# Side-chain changes in a minibinder against an acyl carrier protein

The site on this target, an acyl carrier protein from Roseobacteraceae, posed a mixed chemical problem. Nonpolar side chains lay among aspartates and glutamates, so a binder had to cover a greasy surface while accommodating the negative charges around it. All structures and effects on binding described here were computed rather than measured.

Target sequence: MMEKRVKEWMISYIASVLDCEAETIEADATFDILGLDSVEAVIMAGLMEEEFRVAIDPLELYENPSIAAFAAHFVKQHAQTGSEAGTPA

Starting minibinder, 91 residues: SSRRERFLRFRRRFREALEALLRDEEIDPELREIARRALDIISSAEDLDDFRRRFDELADEYLRRNGLEPSNPEKYYFLFLLMSLGRRRAQ

Structure prediction before any mutation:
Amino acid sequence: MMEKRVKEWMISYIASVLDCEAETIEADATFDILGLDSVEAVIMAGLMEEEFRVAIDPLELYENPSIAAFAAHFVKQHAQTGSEAGTPA
Amino acid sequence: SSRRERFLRFRRRFREALEALLRDEEIDPELREIARRALDIISSAEDLDDFRRRFDELADEYLRRNGLEPSNPEKYYFLFLLMSLGRRRAQ
Repeated sequence: MMEKRVKEWMISYIASVLDCEAETIEADATFDILGLDSVEAVIMAGLMEEEFRVAIDPLELYENPSIAAFAAHFVKQHAQTGSEAGTPA
Repeated sequence: SSRRERFLRFRRRFREALEALLRDEEIDPELREIARRALDIISSAEDLDDFRRRFDELADEYLRRNGLEPSNPEKYYFLFLLMSLGRRRAQ
């Protein structure tokens, strides 16, 4: 649930930044291969902090440099449960 | 939401990170030089494209001085590292 939500958010955002169709975004391609440069990646991380109410260290993007890798990492690092609600708060 | 608004948000955040890093009197002299030059670039950049071009030149110079060939993954690390180090010090 959460991993899919994160992936869909990132696909939608990146498609908007690159002015392309969401269907063309390959989730396993690295951000640089997709054409998302480091500045836009930092901006994306900041927006994800606001959307998902978590703190993101920019180095997490370097260590997990694709939509699929980052979404999996994000859930493991920042999610509390397999449901929609986080516990404990 | 525009390209300009994204650039200005990034500029504010990157400047804050770099200023926090530069306030630390104990950072390595090479890191201090790089942070100061990055701060000059982001402070004077007209837009995102101007910043990218000038920052890429700084990243290339740094990598070559340290015996590394410039590459896209290494330049990604360079920006992310500066942001991370600065944000940690801004806490």

The starting design engaged the target through helices 1, 3 and 4. Binder F10, L79, F80 and M83 surrounded target V42, while binder arginines paired with target D37, E40, E49, E50 and D57. Every change was made in the binder, and each mutant was compared with the baseline, the best design up to that point.

## L48Y+L79A+R88V

When L48Y+L79A+R88V was introduced into the starting design, predicted binding was greatly weakened. Binder L48 in helix 3 had touched target V39. In helix 4, L79 had covered target S38, V39 and V42, and R88 had formed a salt bridge with target D57. The mutant could not be placed reliably on the target, so its contacts were unknown. Losing both nonpolar bulk and a charge pair was a plausible cause, but the changes could not be separated.

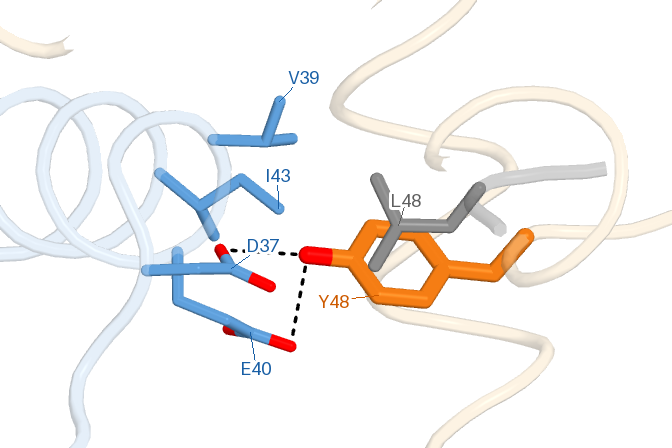
L48Y near target D37, V39, E40 and I43, with the old side chain in gray, the new one in orange and target residues in blue. Dashes in these pictures mark polar contacts in a single prediction; the text counts only contacts that most of the models share.

## L68I

With L68I, predicted binding came out about equal to the baseline. This binder loop position made no lasting contact with the target as either leucine or isoleucine, consistent with the lack of effect. The starting design remained the baseline.

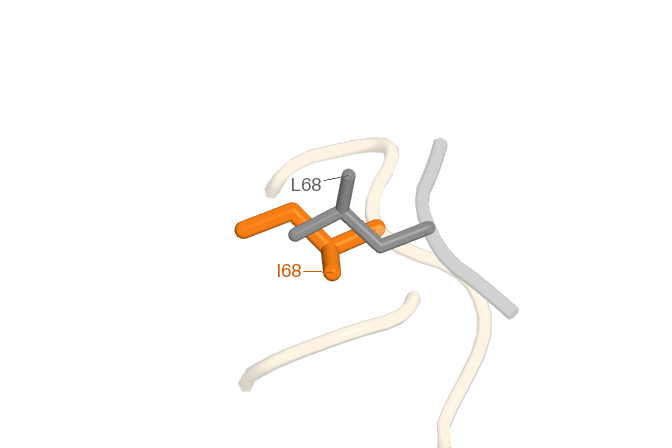
L68I, with no target residue near enough to be drawn.

## Y76Q

Y76Q moved predicted binding upward and became the baseline. Binder Y76 in helix 4 had lain against target D32, D37 and S38 and hydrogen-bonded to the backbone of L36. Glutamine kept the S38 contact and hydrogen-bonded to D32, while binder L48 lost touch with target V39. The gain despite a smaller footprint suggested that this polar, acidic edge was a poor setting for a bulky ring.

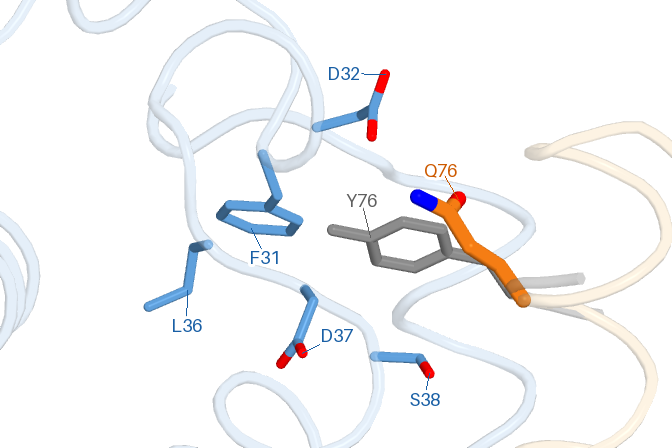
Y76Q beside target D32, L36, D37 and S38.

## S84Y

When S84Y was introduced, predicted binding fell sharply. Binder S84 in helix 4 had hydrogen-bonded to target D57 and rested against L59. Tyrosine only grazed D57, and the salt bridge from binder R88 to D57 also disappeared. The ring was probably too large for a spot where serine fitted closely, disrupting both polar links to the aspartate.

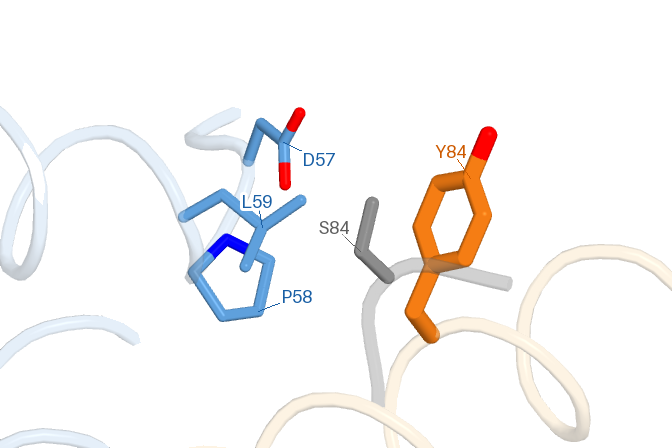
S84Y beside target D57, P58 and L59.

## Q76R

With Q76R, computed binding was about level with the baseline, and glutamine was retained. Arginine lost the hydrogen bond to target D32 and only brushed S38, forming no salt bridge despite the nearby acids. The D32 bond therefore seemed dispensable, and the earlier gain may have come mainly from removing tyrosine.

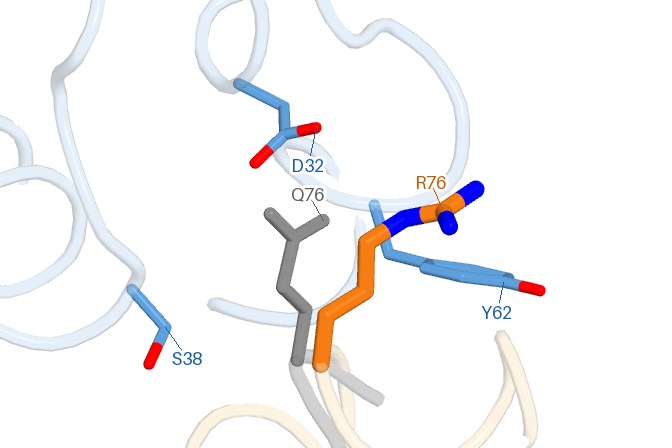
Q76R near target D32, S38 and Y62.

## F80W

F80W shifted predicted binding in neither direction and was not kept. Binder F80 in helix 4 had contacted target S38, A41, V42, P58, L59, L61 and Y62. Tryptophan held all but L59 and added a hydrogen bond to the S38 backbone. Binder L48 and L81 gained contacts with target V39 and L59, respectively, whereas binder Q76 lost its bond to D32 and L79 left V42. This largely nonpolar patch apparently accepted a larger ring, with gains and losses cancelling.

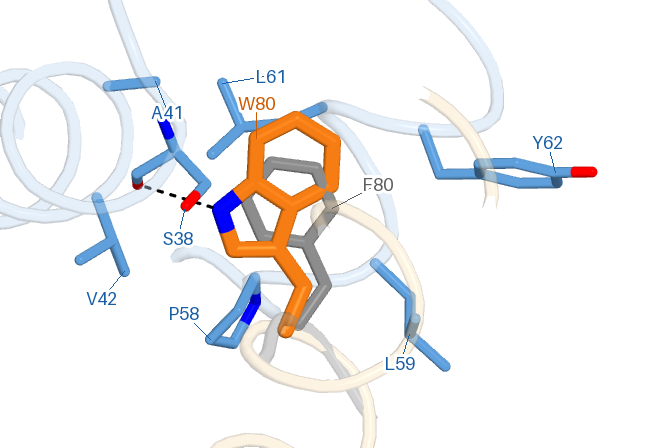
F80W among target S38, A41, V42, P58, L61 and Y62.

## R9F

When R9F was introduced, predicted binding improved, and the mutant became the baseline. Binder R9 in helix 1 had touched target L47 and formed a salt bridge with E50. Phenylalanine gave up that charge pair and lay across G46, L47 and E50, while binder F80 lost contact with target L59. Because glycine has no side chain, G46 probably left a flat stretch of helix where a ring contributed more than an exposed salt bridge had.

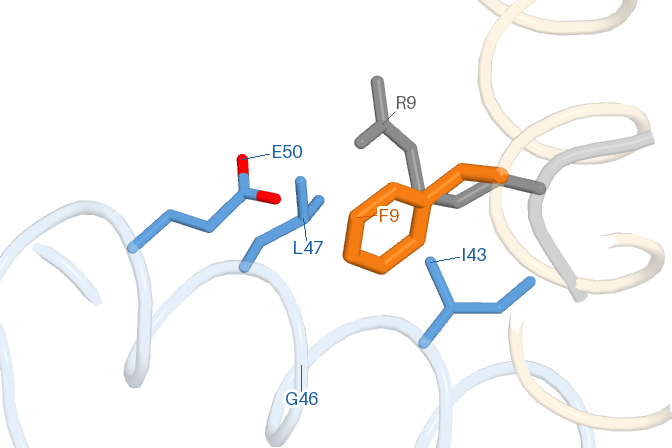
R9F beside target I43, G46, L47 and E50.

## F9R+Q76Y+M83F

With F9R+Q76Y+M83F, predicted binding came out weaker than for the baseline. Binder R9 recovered the salt bridge to target E50 but left G46 and L47. Binder Y76 spread over target F31, D32, L36, D37 and S38, and F83 in helix 4 touched target V42 and P58 as methionine had. Reversing both favorable changes could account for the decline, despite the broad tyrosine contacts, so the effect of M83F remained unknown.

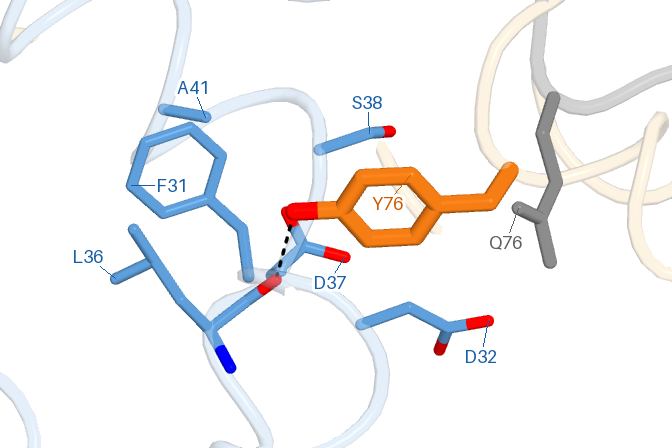
Q76Y beside target F31, D32, L36, D37 and S38.

## E16Y

Under E16Y, predicted binding moved neither up nor down. Neither side chain at this helix 1 position held a contact with the target. Binder R87 gained a hydrogen bond to the backbone of target I56 without evident benefit, and the change was not kept.

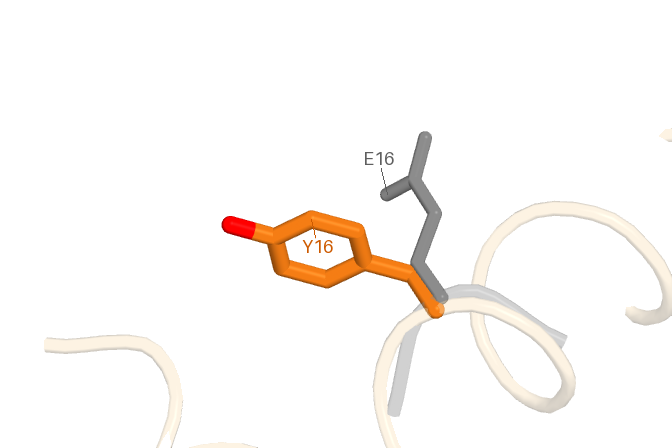
E16Y, with no target residue within drawing range.

## R13Y

When R13Y was introduced, predicted binding was essentially unchanged. Binder R13 in helix 1 had formed a salt bridge with target E49 in the baseline, whereas tyrosine rested on V42 and G46. The exchange of a charge pair for nonpolar contact appeared to be even, and the baseline stood.

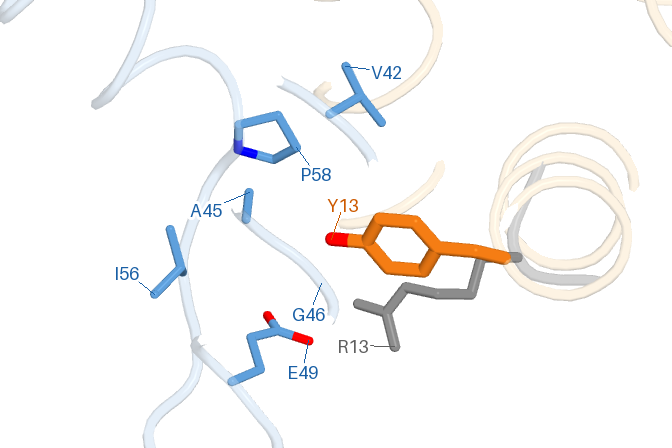
R13Y near target V42, G46 and E49.

## L48Y

With L48Y alone, modelled binding matched the baseline, which was retained. Binder L48, by then against target I43, gave way to a tyrosine that touched V39 and E40 and hydrogen-bonded to D37. Binder F9 gained contact with target I43, but binder R52 lost its salt bridge to E40. This tolerance pointed toward L79A or R88V as the source of the first mutant's decline, although the baseline had since changed.

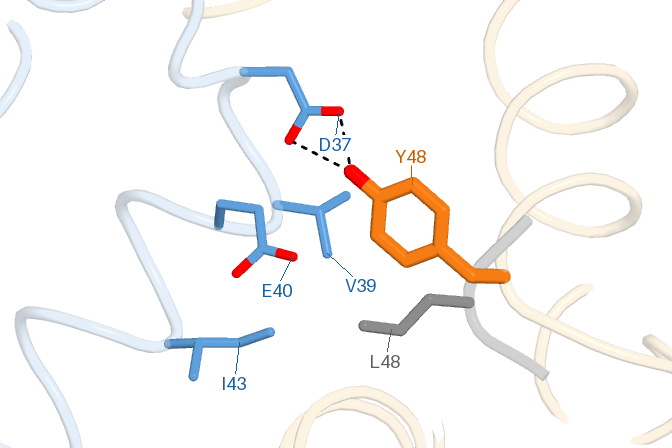
L48Y beside target D37, V39, E40 and I43.

## F10A+L79E+L81V

F10A+L79E+L81V moved predicted binding downward. Binder F10 in helix 1 had covered target V39, V42 and I43, of which alanine reached only I43. Binder E79 hydrogen-bonded to target S38 but abandoned V39 and V42, and position 81 in helix 4 only grazed target L59 before and after. Binder F14 picked up both valines, and binder R12 paired with target E50. The likely costs, not separable here, were poorer cover of the valines and an added negative charge facing an acidic target.

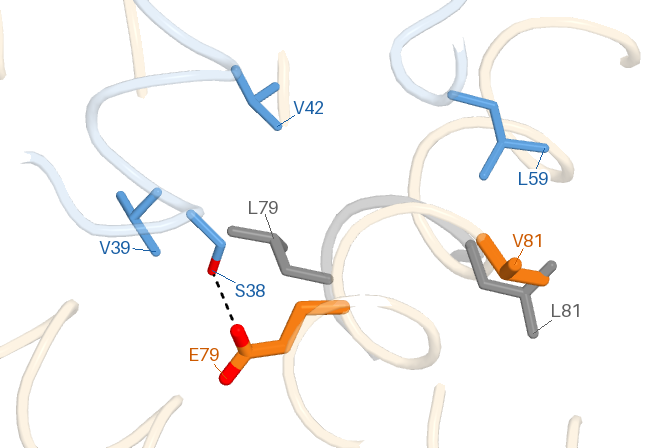
L79E and L81V near target S38, V39, V42 and L59.

## F10M+R52K+S84L

When F10M+R52K+S84L was introduced, predicted binding weakened. Binder M10 kept only target I43, while K52 in helix 3 preserved the arginine's salt bridges to target D37 and E40. Binder L84 touched target P58 in place of D57 and L59. The binder also shifted on the target, with L79 and F80 leaving S38 and F80 leaving A41. The lost contacts implicated positions 10 and 84 more than the lysine, but no change was isolated.

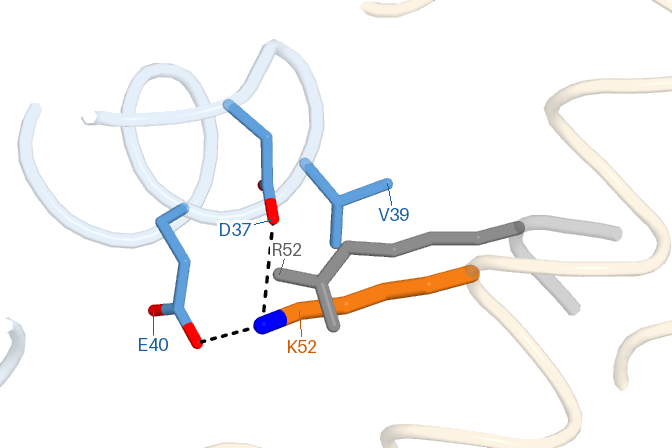
R52K beside target D37, V39 and E40.

## R6E+L48F+R88Q

With R6E+L48F+R88Q, predicted binding came out far weaker than for the baseline. Binder R6 in helix 1 had touched target Y13 and I43 and paired with E40, whereas glutamate only skimmed the first two. Binder F48 added target V39 to its I43 contact, and Q88 made no lasting contact in place of the D57 salt bridge. Since position 48 had tolerated a ring, the likelier cause was the loss of positive charge opposite the target's acids, compounded by a new negative one.

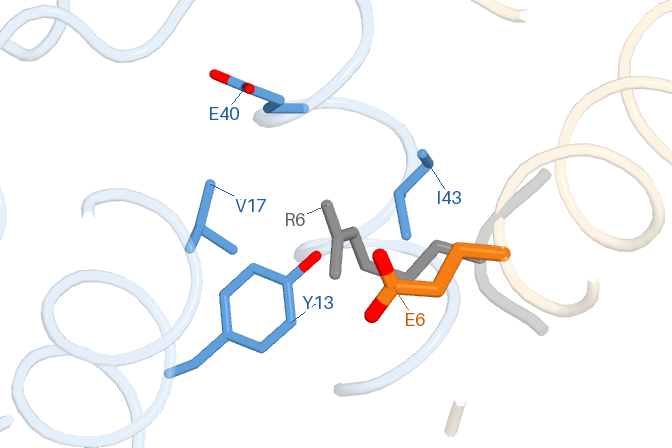
R6E near target Y13, V17, E40 and I43.

## R13Y+P73E+F80Y

R13Y+P73E+F80Y raised predicted binding, and all three changes entered the baseline. Binder Y13 replaced the salt bridge to target E49 with a hydrogen bond and lay against V42, G46 and E49. In helix 4, binder P73 had made no stable contact, whereas E73 hydrogen-bonded to target Y62. Binder Y80 lost target A41 but gained L59 and L61, keeping S38, V42, P58 and Y62. R13Y alone had been neutral, so the gain probably involved one or both of the other changes, alone or in concert with it.

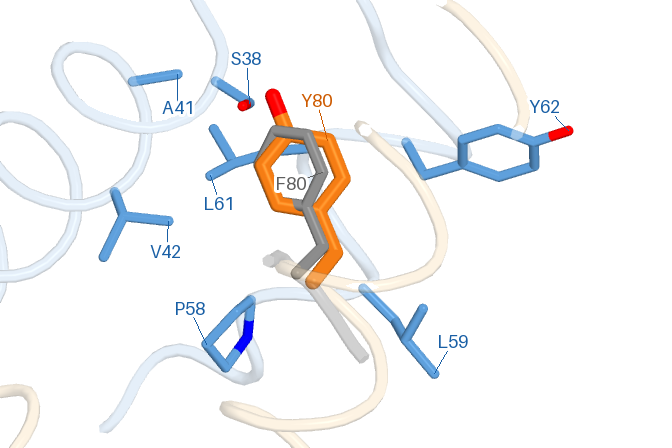
F80Y among target S38, V42, P58, L59, L61 and Y62.

## F9L+F51R+Q76T

When F9L+F51R+Q76T was introduced, predicted binding dropped steeply, and no dependable arrangement of the complex emerged. Binder F9 had covered target I43, G46, L47 and E50, F51 in helix 3 had touched target V39, and Q76 had bonded to target D32. Placing a charge at a nonpolar contact through F51R was a plausible cause, but the other changes could not be excluded.

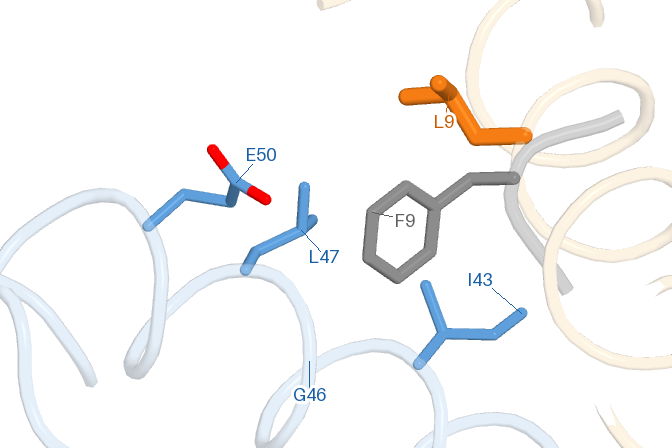
F9L near target I43, G46, L47 and E50.

## E73R+Q76A+Y80Q

With E73R+Q76A+Y80Q, computed binding was weaker than for the baseline. Binder R73 still hydrogen-bonded to target Y62, while A76 lost D32 and only brushed S38. Binder Q80 retained target P58 and bonded to the Y62 backbone, but left S38, V42, L59 and L61. Binder Y13 also lost target E49. Removing the ring at position 80 caused the most extensive loss of contact and was the likeliest explanation, though it was not tested alone.

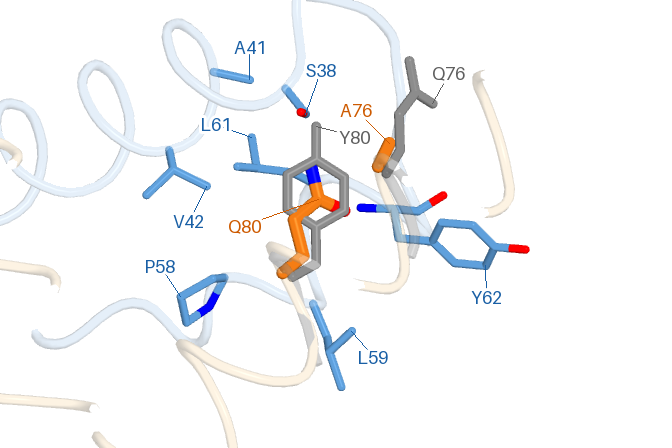
Y80Q and Q76A near target S38, V42, P58, L59, L61 and Y62.

## Q76S

Q76S gave no shift in predicted binding and was not kept. Serine lost the hydrogen bond to target D32 and made only marginal contact with S38. As with arginine, this suggested that binder position 76 did not depend on that bond.

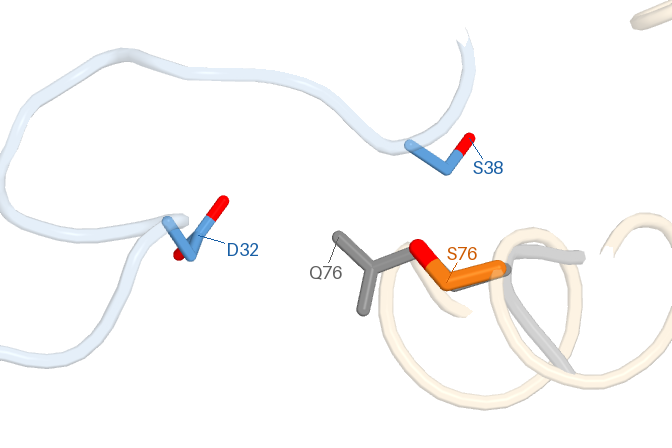
Q76S near target D32 and S38.

## Y13M

When Y13M was introduced into the binder, predicted binding was left about the same, and tyrosine was retained. Methionine kept target V42 but lost G46 and E49. Binder R6, L48 and L79 also lost packing against target E40, I43 and V42, respectively. The contacts did not explain why these losses cost so little.

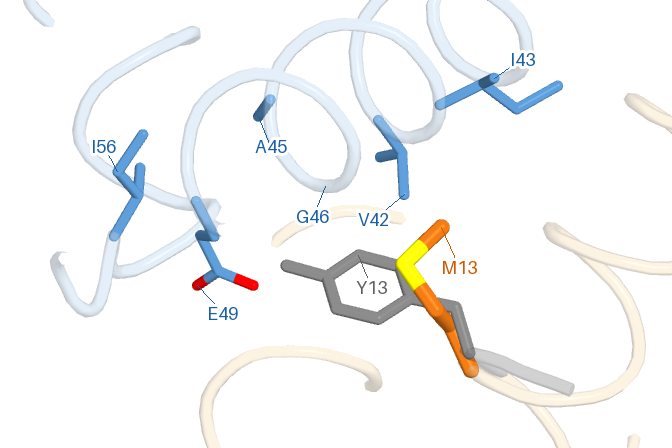
Binder Y13M near target V42, G46 and E49.

## Final design

The best design carried R9F+R13Y+P73E+Y76Q+F80Y. Its predicted binding was far stronger than that of the starting design, and its interface was modelled with confidence.

Final sequence: SSRRERFLFFRRYFREALEALLRDEEIDPELREIARRALDIISSAEDLDDFRRRFDELADEYLRRNGLEPSNEEKQYFLYLLMSLGRRRAQ

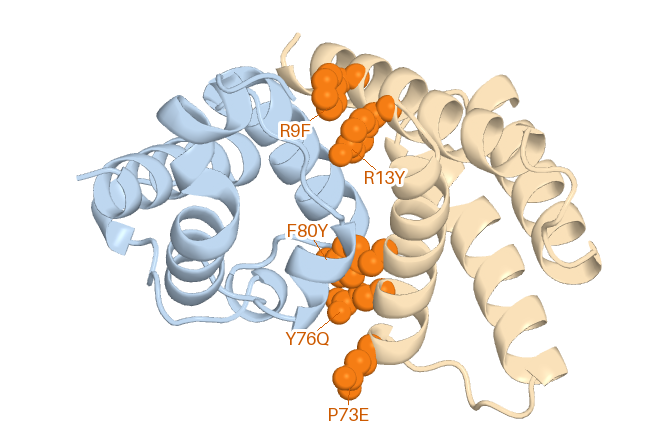
The final complex, with the target in pale blue, the binder in pale orange and side chains differing from the start as orange spheres.

## What the target wants from a binder

The predictions favored nonpolar cover at the center of the site. Binder F10, F51, L79 and M83 supplied it over target V39, V42, I43 and P58. An aromatic ring at binder position 80 suited the patch running from target V42 to Y62, and phenylalanine at position 9 outperformed arginine over target G46 and L47.

Around this center, the favored design kept positive charges opposite the acids: binder R6 at target E40, R52 at D37 and E40, R87 at E49, and R88 at D57. It also kept a small hydrogen-bonding serine at position 84, beside target D57. Position 76 did better with glutamine than with tyrosine, and arginine or serine served about as well as glutamine. Binder E73 added a hydrogen bond to target Y62 whose separate value was unknown, while positions 13, 16, 48 and 68 tolerated the single changes tried.

The predictions argued most directly against tyrosine at binder positions 76 and 84. They also disfavored shrinking or charging the nonpolar residues at 10, 51 and 79, removing the ring at 80, and replacing R6 or R88 with uncharged or acidic residues, although that evidence came only from combined changes.